# Side-chain substitutions in a minibinder against RsfS

The starting design was an 85-residue helical minibinder modelled against the ribosomal silencing factor RsfS from a Clostridiales bacterium.

Target sequence: MEKQLLIQKITSILLDKKCKNVLSIDVSEKTDVTEAYVVCSARNPSAAKAAYEELCAKLEPEDVYTAGVDGLREGKWIVMDYGKVIVHIFHTSMRDLYQFEKLWSDEDGKNVTRYEDEE

Starting binder sequence: PSLYGLLHLFAGADEETAREYIREIVRELRRLDSEDAYARLVRFLRRAGRMRPIFMRGVPPEDRDFVLEAIREGNAALRRRARRR

Modelled complex:
């Protein structure tokens, strides 16, 4: 699946699962580790796990599988590695503590796309 | 904290902050004490490019033998996963 379409599908699914502060960060010119991050906040560990499950349920029928998942047991910071795109589902407290997007954002924010919370 | 998450914080950090994340990563590797955790470290380091030597230099001296063994075990685990049943 093409990177931009994958980001669009991931962010749409996360918004549908009521994740907040959803954004994507293009890091293709900053690191070799991946091309993009998708970051979101979940209100509690159960919500984070539900977002994880929905991503699997919606993407696996399209032959999109993670190469690795971390943090699922605790549900406080789940990382899903889709290769070119890595998804970070934070419990809100973990999002605030680490401020992950701050490390990867350009000074002017041009590499960040923010997705509007609808609820 | 998520081990993969800490690795991706490390990858975006300046050198001073990177050392703090390396200490956290080592602490988490010790806590998890698992083949799966070591495999995730190795998978990351294989993709890390120029951040790999920064990681290795930043490991506290007292943790170097542990990290080297974790890498060895992680590599072994990844080789087993590549094999069919």
């Amino acid at each position: 699946m093409e990177k931009q379409l994958l980001i669009q599908k991931i962010t749409s699914i996360l918004l549908d699962k009521k994740c907040k502060n959803v954004l994507s960060i293009d890091v293709s010119e900053k690191t070799d580790v991946t091309e993009a991050y998708v970051v979101c906040s979940a209100r509690n560990p159960s919500a984070a796990k539900a977002a994880y499950e929905e991503l699997c349920a919606k993407l696996e029928p399209e032959d999109v599988y993670t190469a690795g998942v971390d943090g699922l047991r605790e549900g406080k910071w789940i990382v899903m590695d889709y290769g070119k795109v890595i998804v970070h589902i934070f419990h809100t407290s973990m999002r605030d503590l680490y401020q992950f997007e701050k490390l990867w954002s350009d000074e002017d924010g041009k590499n960040v796309t923010r997705y509007e919370d609808e609820e | 904290p998520s081990l993969y998450g800490l690795l991706h914080l490390f990858a975006g950090a300046d050198e001073e902050t990177a050392r703090e994340y390396i200490r956290e990563i080592v602490r988490e590797l010790r806590r998890l004490d698992s083949e799966d955790a070591y495999a995730r470290l190795v998978r990351f380091l294989r993709r890390a490019g120029r951040m790999r030597p920064i990681f290795m230099r930043g490991v506290p001296p007292e943790d170097r033998d542990f990290v080297l063994e974790a890498i060895r075990e992680g590599n072994a685990a990844l080789r087993r996963r590549a094999r069919r049943r």

The binder's first helix formed the centre of the interface, setting L6, H8, L9 and A11 against a largely hydrophobic surface that included target W77, Y98, F100, L103 and W104. Binder S2, L3 and Y4 hydrogen-bonded to target D70. From helix 2, Y21 and E24 met target Y98, while helix 3 placed R40 beside target D70, F44 against target V33, and R47 in a salt bridge with target D81.

All structures, and all verdicts on whether a substitution helped, hurt or left binding unchanged, were computed rather than measured. Each trial modified the incumbent, the best design up to that point.

## Trial 1: P1R

P1R gave a predicted binder about as good as the starting design, which remained the incumbent. Proline had only grazed target W77, M94 and Y98. Arginine made a backbone hydrogen bond to target E74, but this brought no clear advantage.

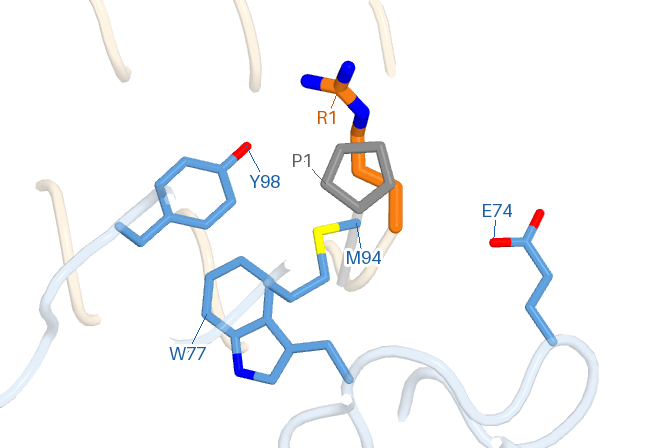
P1R near target E74, W77, M94 and Y98, with the old side chain in gray, the new one in orange and target residues in blue. Here and below, any dashes link polar atoms that lie close in one sampled model; the text goes by what most predictions agree on, which may be fewer bonds.

## Trial 2: R43Y

R43Y made a poorer predicted binder and was discarded. The helix 3 arginine had no consistent contact with the target, and the variant could not be placed reliably, so the contacts did not explain the loss.

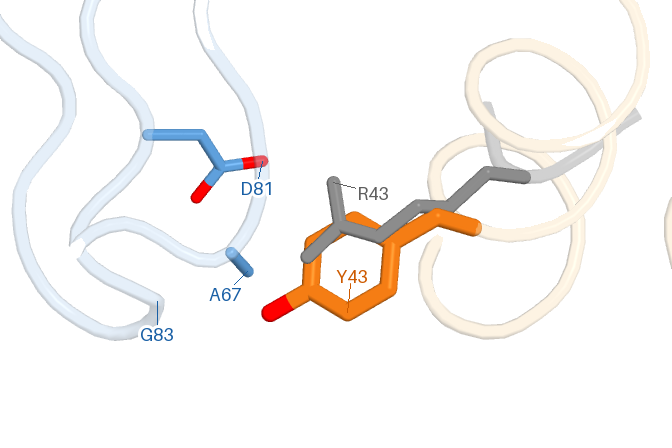
R43Y with target A67, D81 and G83.

## Trial 3: P1A/L9D/A11D

The P1A/L9D/A11D variant was a far poorer predicted binder, and the incumbent stood. Binder L9 had nestled among target W77, Y98, F100 and L103, with binder A11 against target W104. No dependable pose emerged. Burying two carboxylates on this surface would probably be costly, though the substitutions were not separated.

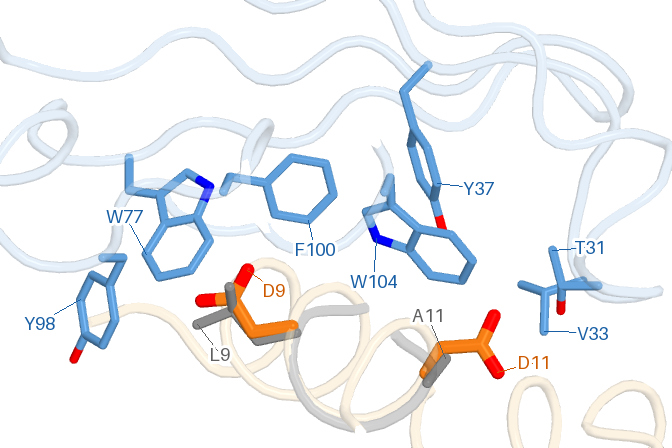
L9D and A11D, laid onto the earlier design's pose, with target residues including W77, Y98, F100 and W104.

## Trial 4: E24F

With E24F the design became a poorer predicted binder, so glutamate stayed. It had hydrogen-bonded to target Y98, which a phenylalanine side chain cannot do. That may account for the decline, although the variant's placement was uncertain.

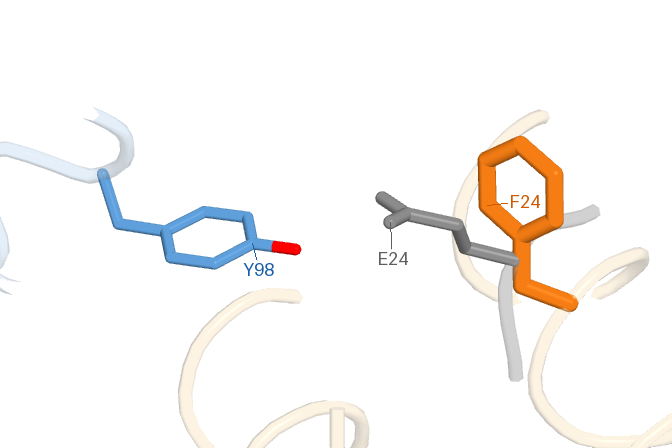
E24F beside target Y98.

## Trial 5: A48Y

A48Y yielded a poorer predicted binder and was dropped. The loop alanine had lightly touched target V33. A phenol ring may have been too bulky there, but the model was too uncertain to show a clash.

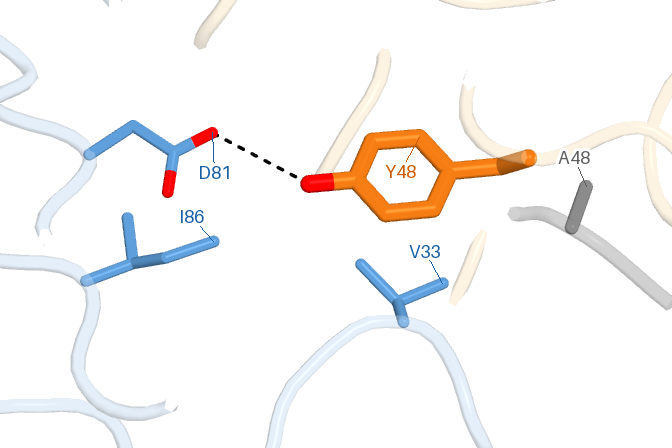
A48Y with target V33, D81 and I86.

## Trial 6: R47S

R47S produced a comparable predicted binder, leaving the incumbent in place. Arginine had formed a salt bridge with target D81 and hydrogen bonds to the backbone of target V33 and G83, whereas serine merely brushed target D32. This polar network appeared dispensable, perhaps because its bonds did little more than repay the cost of displacing water.

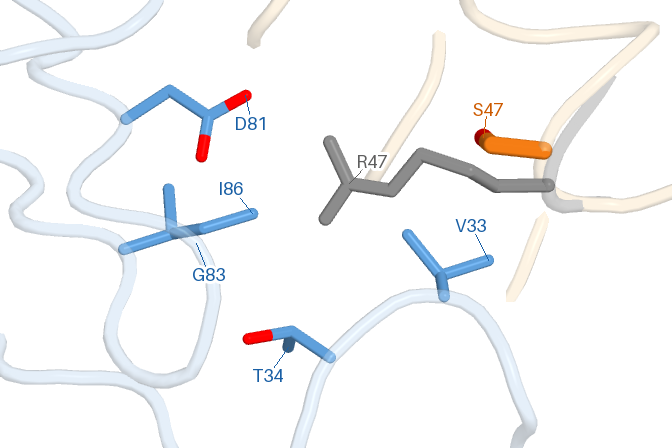
R47S with target V33, T34, D81, G83 and I86.

## Trial 7: L6Y

A poorer predicted binder resulted from L6Y, and leucine was retained. It had rested against target Y98 from helix 1. The variant had no well-defined pose; the larger, more polar tyrosine may have fitted this space less well.

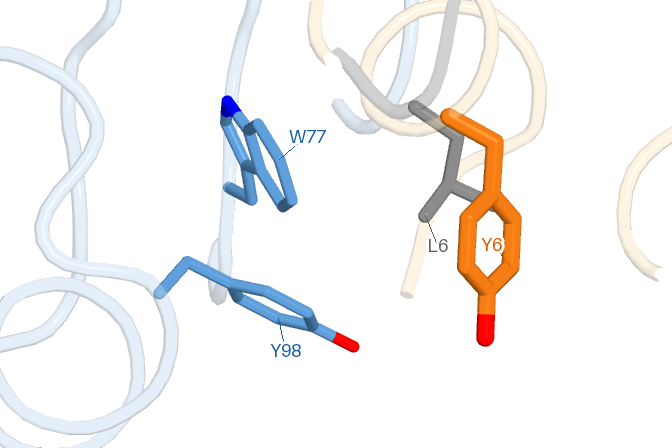
L6Y beside target W77 and Y98.

## Trial 8: S2D/A13P/R47Y

S2D/A13P/R47Y gave a much poorer predicted binder and was rejected. Binder S2 had hydrogen-bonded to target D70, binder A13 had skimmed target L103, and binder R47 had paired with target D81. The new contacts could not be established. Repulsion between the new aspartate and target D70 was plausible, as was strain from proline just after helix 1.

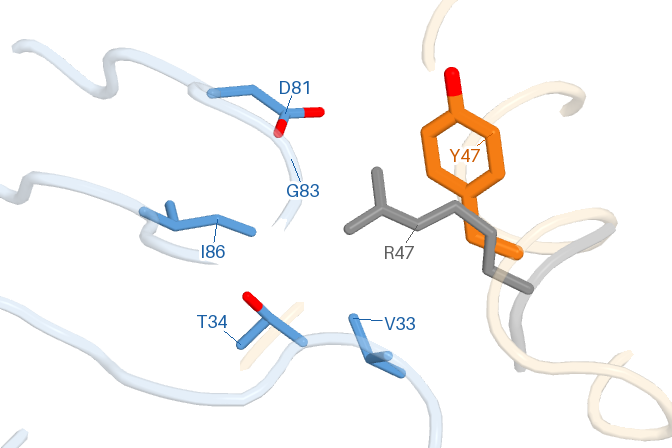
R47Y, laid onto the earlier design's pose, with target V33, T34, D81, G83 and I86.

## Trial 9: S2E

S2E left the design a poorer predicted binder and was not kept. Serine had lain against target W77 while bonding to target D70. Although the variant's position was unresolved, the result suggested, in line with trial 8, that an acidic side chain was unwelcome beside that carboxylate.

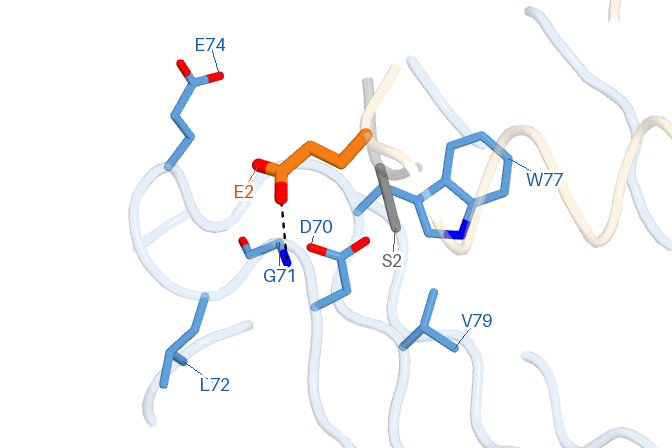
S2E with target residues including D70, E74 and W77.

## Trial 10: M51Y

M51Y made a far better predicted binder, which became the incumbent. The helix 4 methionine had made no lasting target contact. Tyrosine hydrogen-bonded to target T31 and packed against target V33, while binder H8 lost its contact with that valine. Tyrosine probably suited this target loop by offering a hydroxyl to its polar residue and a ring to its nonpolar one.

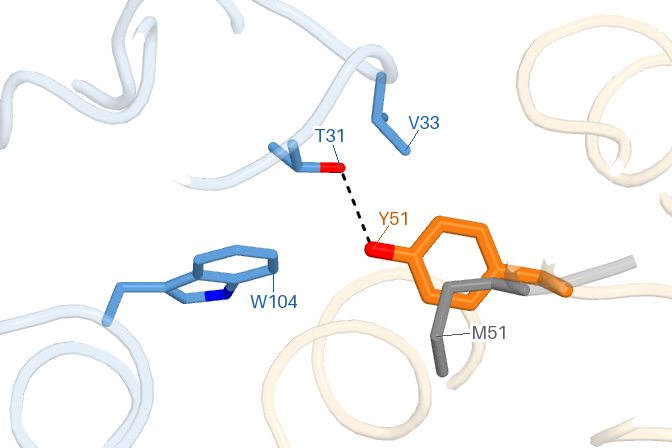
M51Y with target T31, V33 and W104.

## Trial 11: L6F/E24Q/R50S

Against the new incumbent, L6F/E24Q/R50S was a far poorer predicted binder and was set aside. Binder L6 had touched target W77 and Y98, but phenylalanine reached only the latter. Binder Q24 lost the glutamate's hydrogen bond and packing with target Y98. At binder position 50, a hydrogen bond to the backbone of target K30 gave way to one with target D32.

Binder Y21 and R40 also lost packing against target L103 and D70, respectively. With such widespread changes, no single substitution could be blamed.

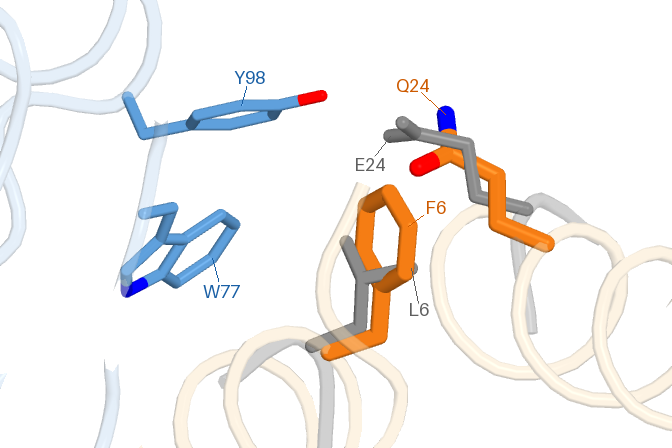
L6F and E24Q with target W77 and Y98.

## Trial 12: Y4V/L9Y/G12R

Y4V/L9Y/G12R produced a much poorer predicted binder, and the incumbent held. Binder Y4 had contacted target D70, V79 and D81, binder L9 had occupied the hydrophobic patch, and binder G12 had just reached target L103 and W104. Shrinking one helix 1 residue while enlarging two may have unseated the helix, but there was no trustworthy pose to confirm it.

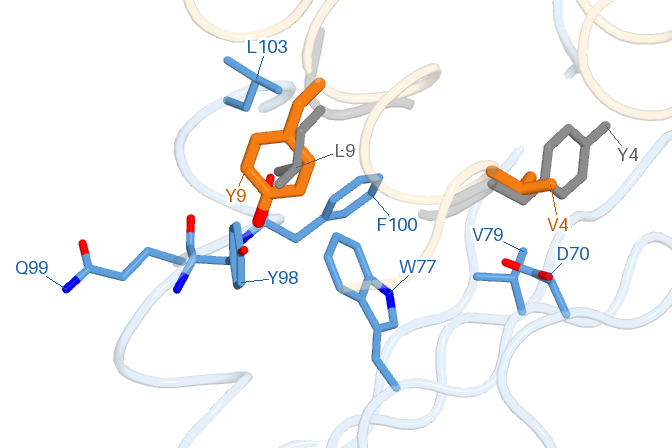
L9Y and Y4V with target residues including D70, W77, V79, Y98 and F100.

## Trial 13: L9F/E24D/A48S

The combination L9F/E24D/A48S was a far poorer predicted binder and was discarded. Its binding mode was unclear. Phenylalanine may have crowded the leucine's site among the target aromatics, and aspartate may have been too short to keep the bond to target Y98. Binder A48 had made only slight contact with target V33.

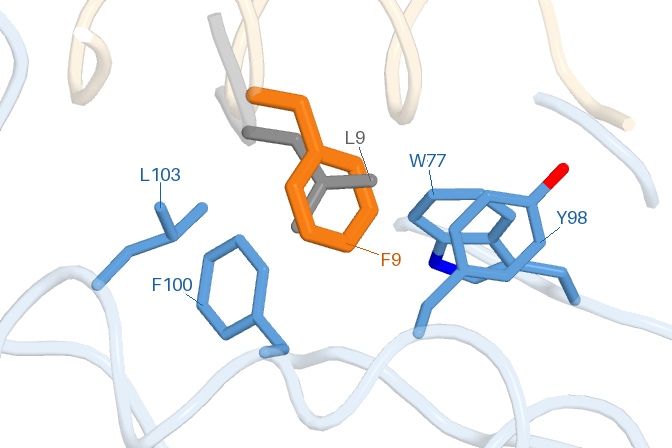
L9F with target W77, Y98, F100 and L103.

## Trial 14: L9A

L9A gave a better predicted binder and joined M51Y in the incumbent. Leucine had contacted target W77, Y98, F100 and L103, whereas alanine retained only F100. The contacts alone did not explain the gain. A smaller nonpolar residue may have let helix 1 sit more comfortably, an idea consistent with the losses in variants carrying aspartate, tyrosine or phenylalanine here.

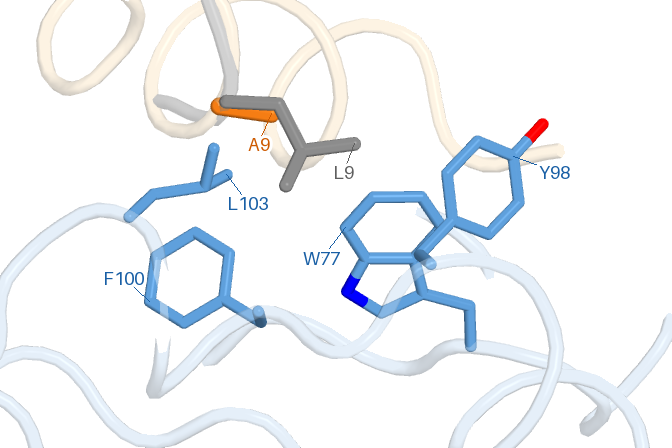
L9A with target W77, Y98, F100 and L103.

## Trial 15: P1S/Y4Q/I22A

With P1S/Y4Q/I22A the design became a better predicted binder, and all three substitutions were carried forward. Binder S1 gained a backbone hydrogen bond to target E74. Binder Q4 kept the tyrosine's contacts with target D70 and V79 but lost those with target D81. Binder position 22 had no persistent target contact before or after.

Nearby hydrogen bonds shifted: binder S2 exchanged target D70 for the backbone of target W77, and binder H8 exchanged target Y37 for target H88 while gaining packing against target I86. Helix 1 may have settled more favorably, but the credit could not be assigned to one substitution.

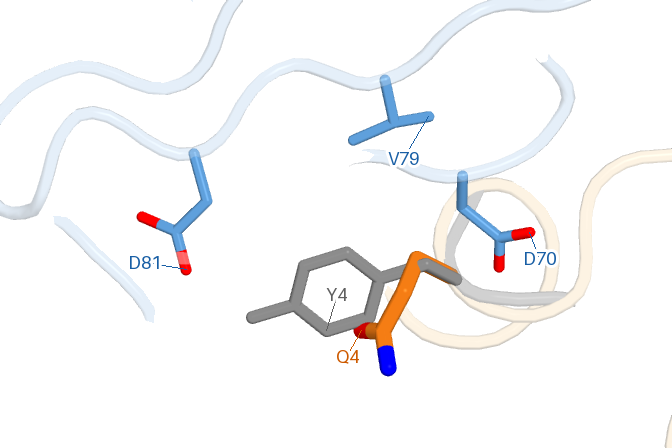
Y4Q with target D70, V79 and D81.

## Trial 16: A9G/Y21W/R40L

A far poorer predicted binder came from A9G/Y21W/R40L, so the incumbent stayed. Glycine reduced the alanine's packing against target F100 to a glancing touch. Leucine lost the arginine's salt bridge with target D70 and its hydrogen bond to the backbone of target V69. Binder S2 switched its hydrogen bond back to target D70.

Tryptophan reached target W77 and L103 as well as Y98. Any benefit from this may have been outweighed by the lost contacts or by glycine's tendency to destabilize helices.

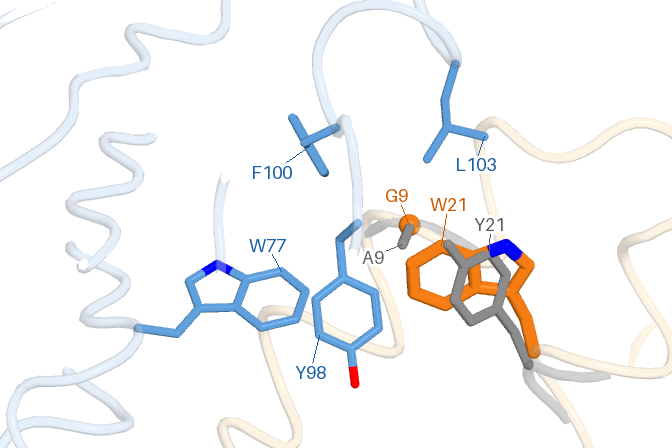
Y21W and A9G with target W77, Y98, F100 and L103.

## Trial 17: F44H

F44H made a far poorer predicted binder and was rejected. Histidine still packed against target V33, and binder R47, R50 and Y51 gained contacts along the same target loop. However, binder S2 and R40 lost their hydrogen bonds to the target backbone, and binder E24 lost its packing against target Y98. The more polar ring probably suited the valine less well and may have shifted the whole binder.

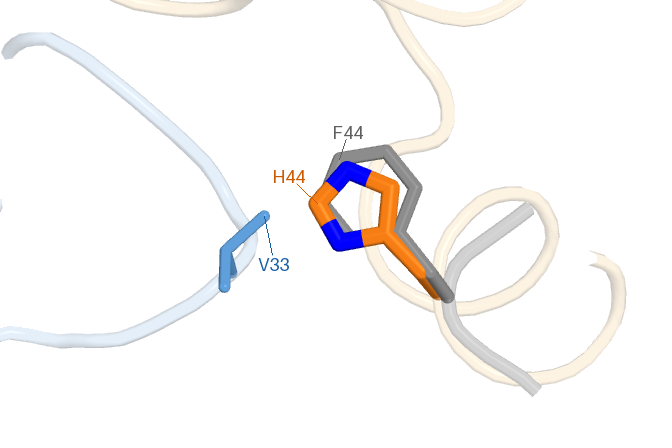
F44H beside target V33.

## The final design and what the target favors

The best design was the incumbent from trial 15, carrying P1S/Y4Q/L9A/I22A/M51Y. It was a far better predicted binder than the starting design, with a confidently modelled interface.

Final binder sequence: SSLQGLLHAFAGADEETAREYAREIVRELRRLDSEDAYARLVRFLRRAGRYRPIFMRGVPPEDRDFVLEAIREGNAALRRRARRR

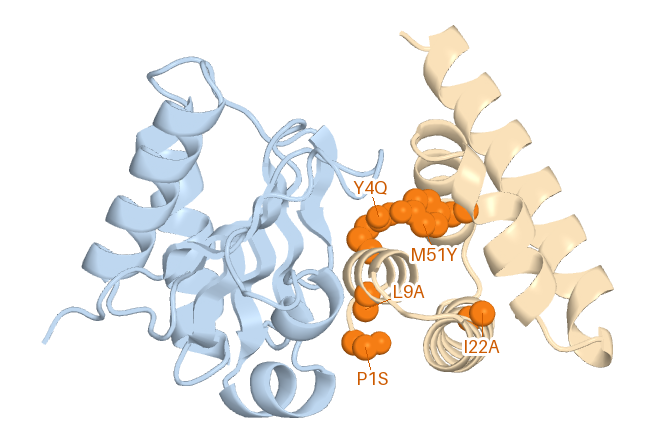
The final complex, with the target in pale blue, the binder in pale orange and the side chains that differ from the start as orange spheres.

The predictions favored aromatic rings against target V33: phenylalanine at binder position 44, and at position 51 a tyrosine that also bonded to target T31. On the hydrophobic patch around target Y98 and F100, they favored modest nonpolar side chains, with leucine at binder position 6 and alanine at 9. Alongside these, binder H8 bonded to target H88 and binder A11 met target W104.

Among polar contacts, the predictions favored serine at binder position 2 and glutamate at 24, the latter bonding to target Y98. The best design also engaged target D70 through binder R40 and the backbone of binder L3 and Q4, whereas the salt bridge from binder R47 had appeared optional in the starting design.

The predictions argued against an acidic residue at binder position 2, tyrosine at 6, 43 or 48, phenylalanine at 24 and histidine at 44. Aspartate, aromatic residues and glycine at binder position 9 also looked unfavorable, though each was tested only alongside other substitutions.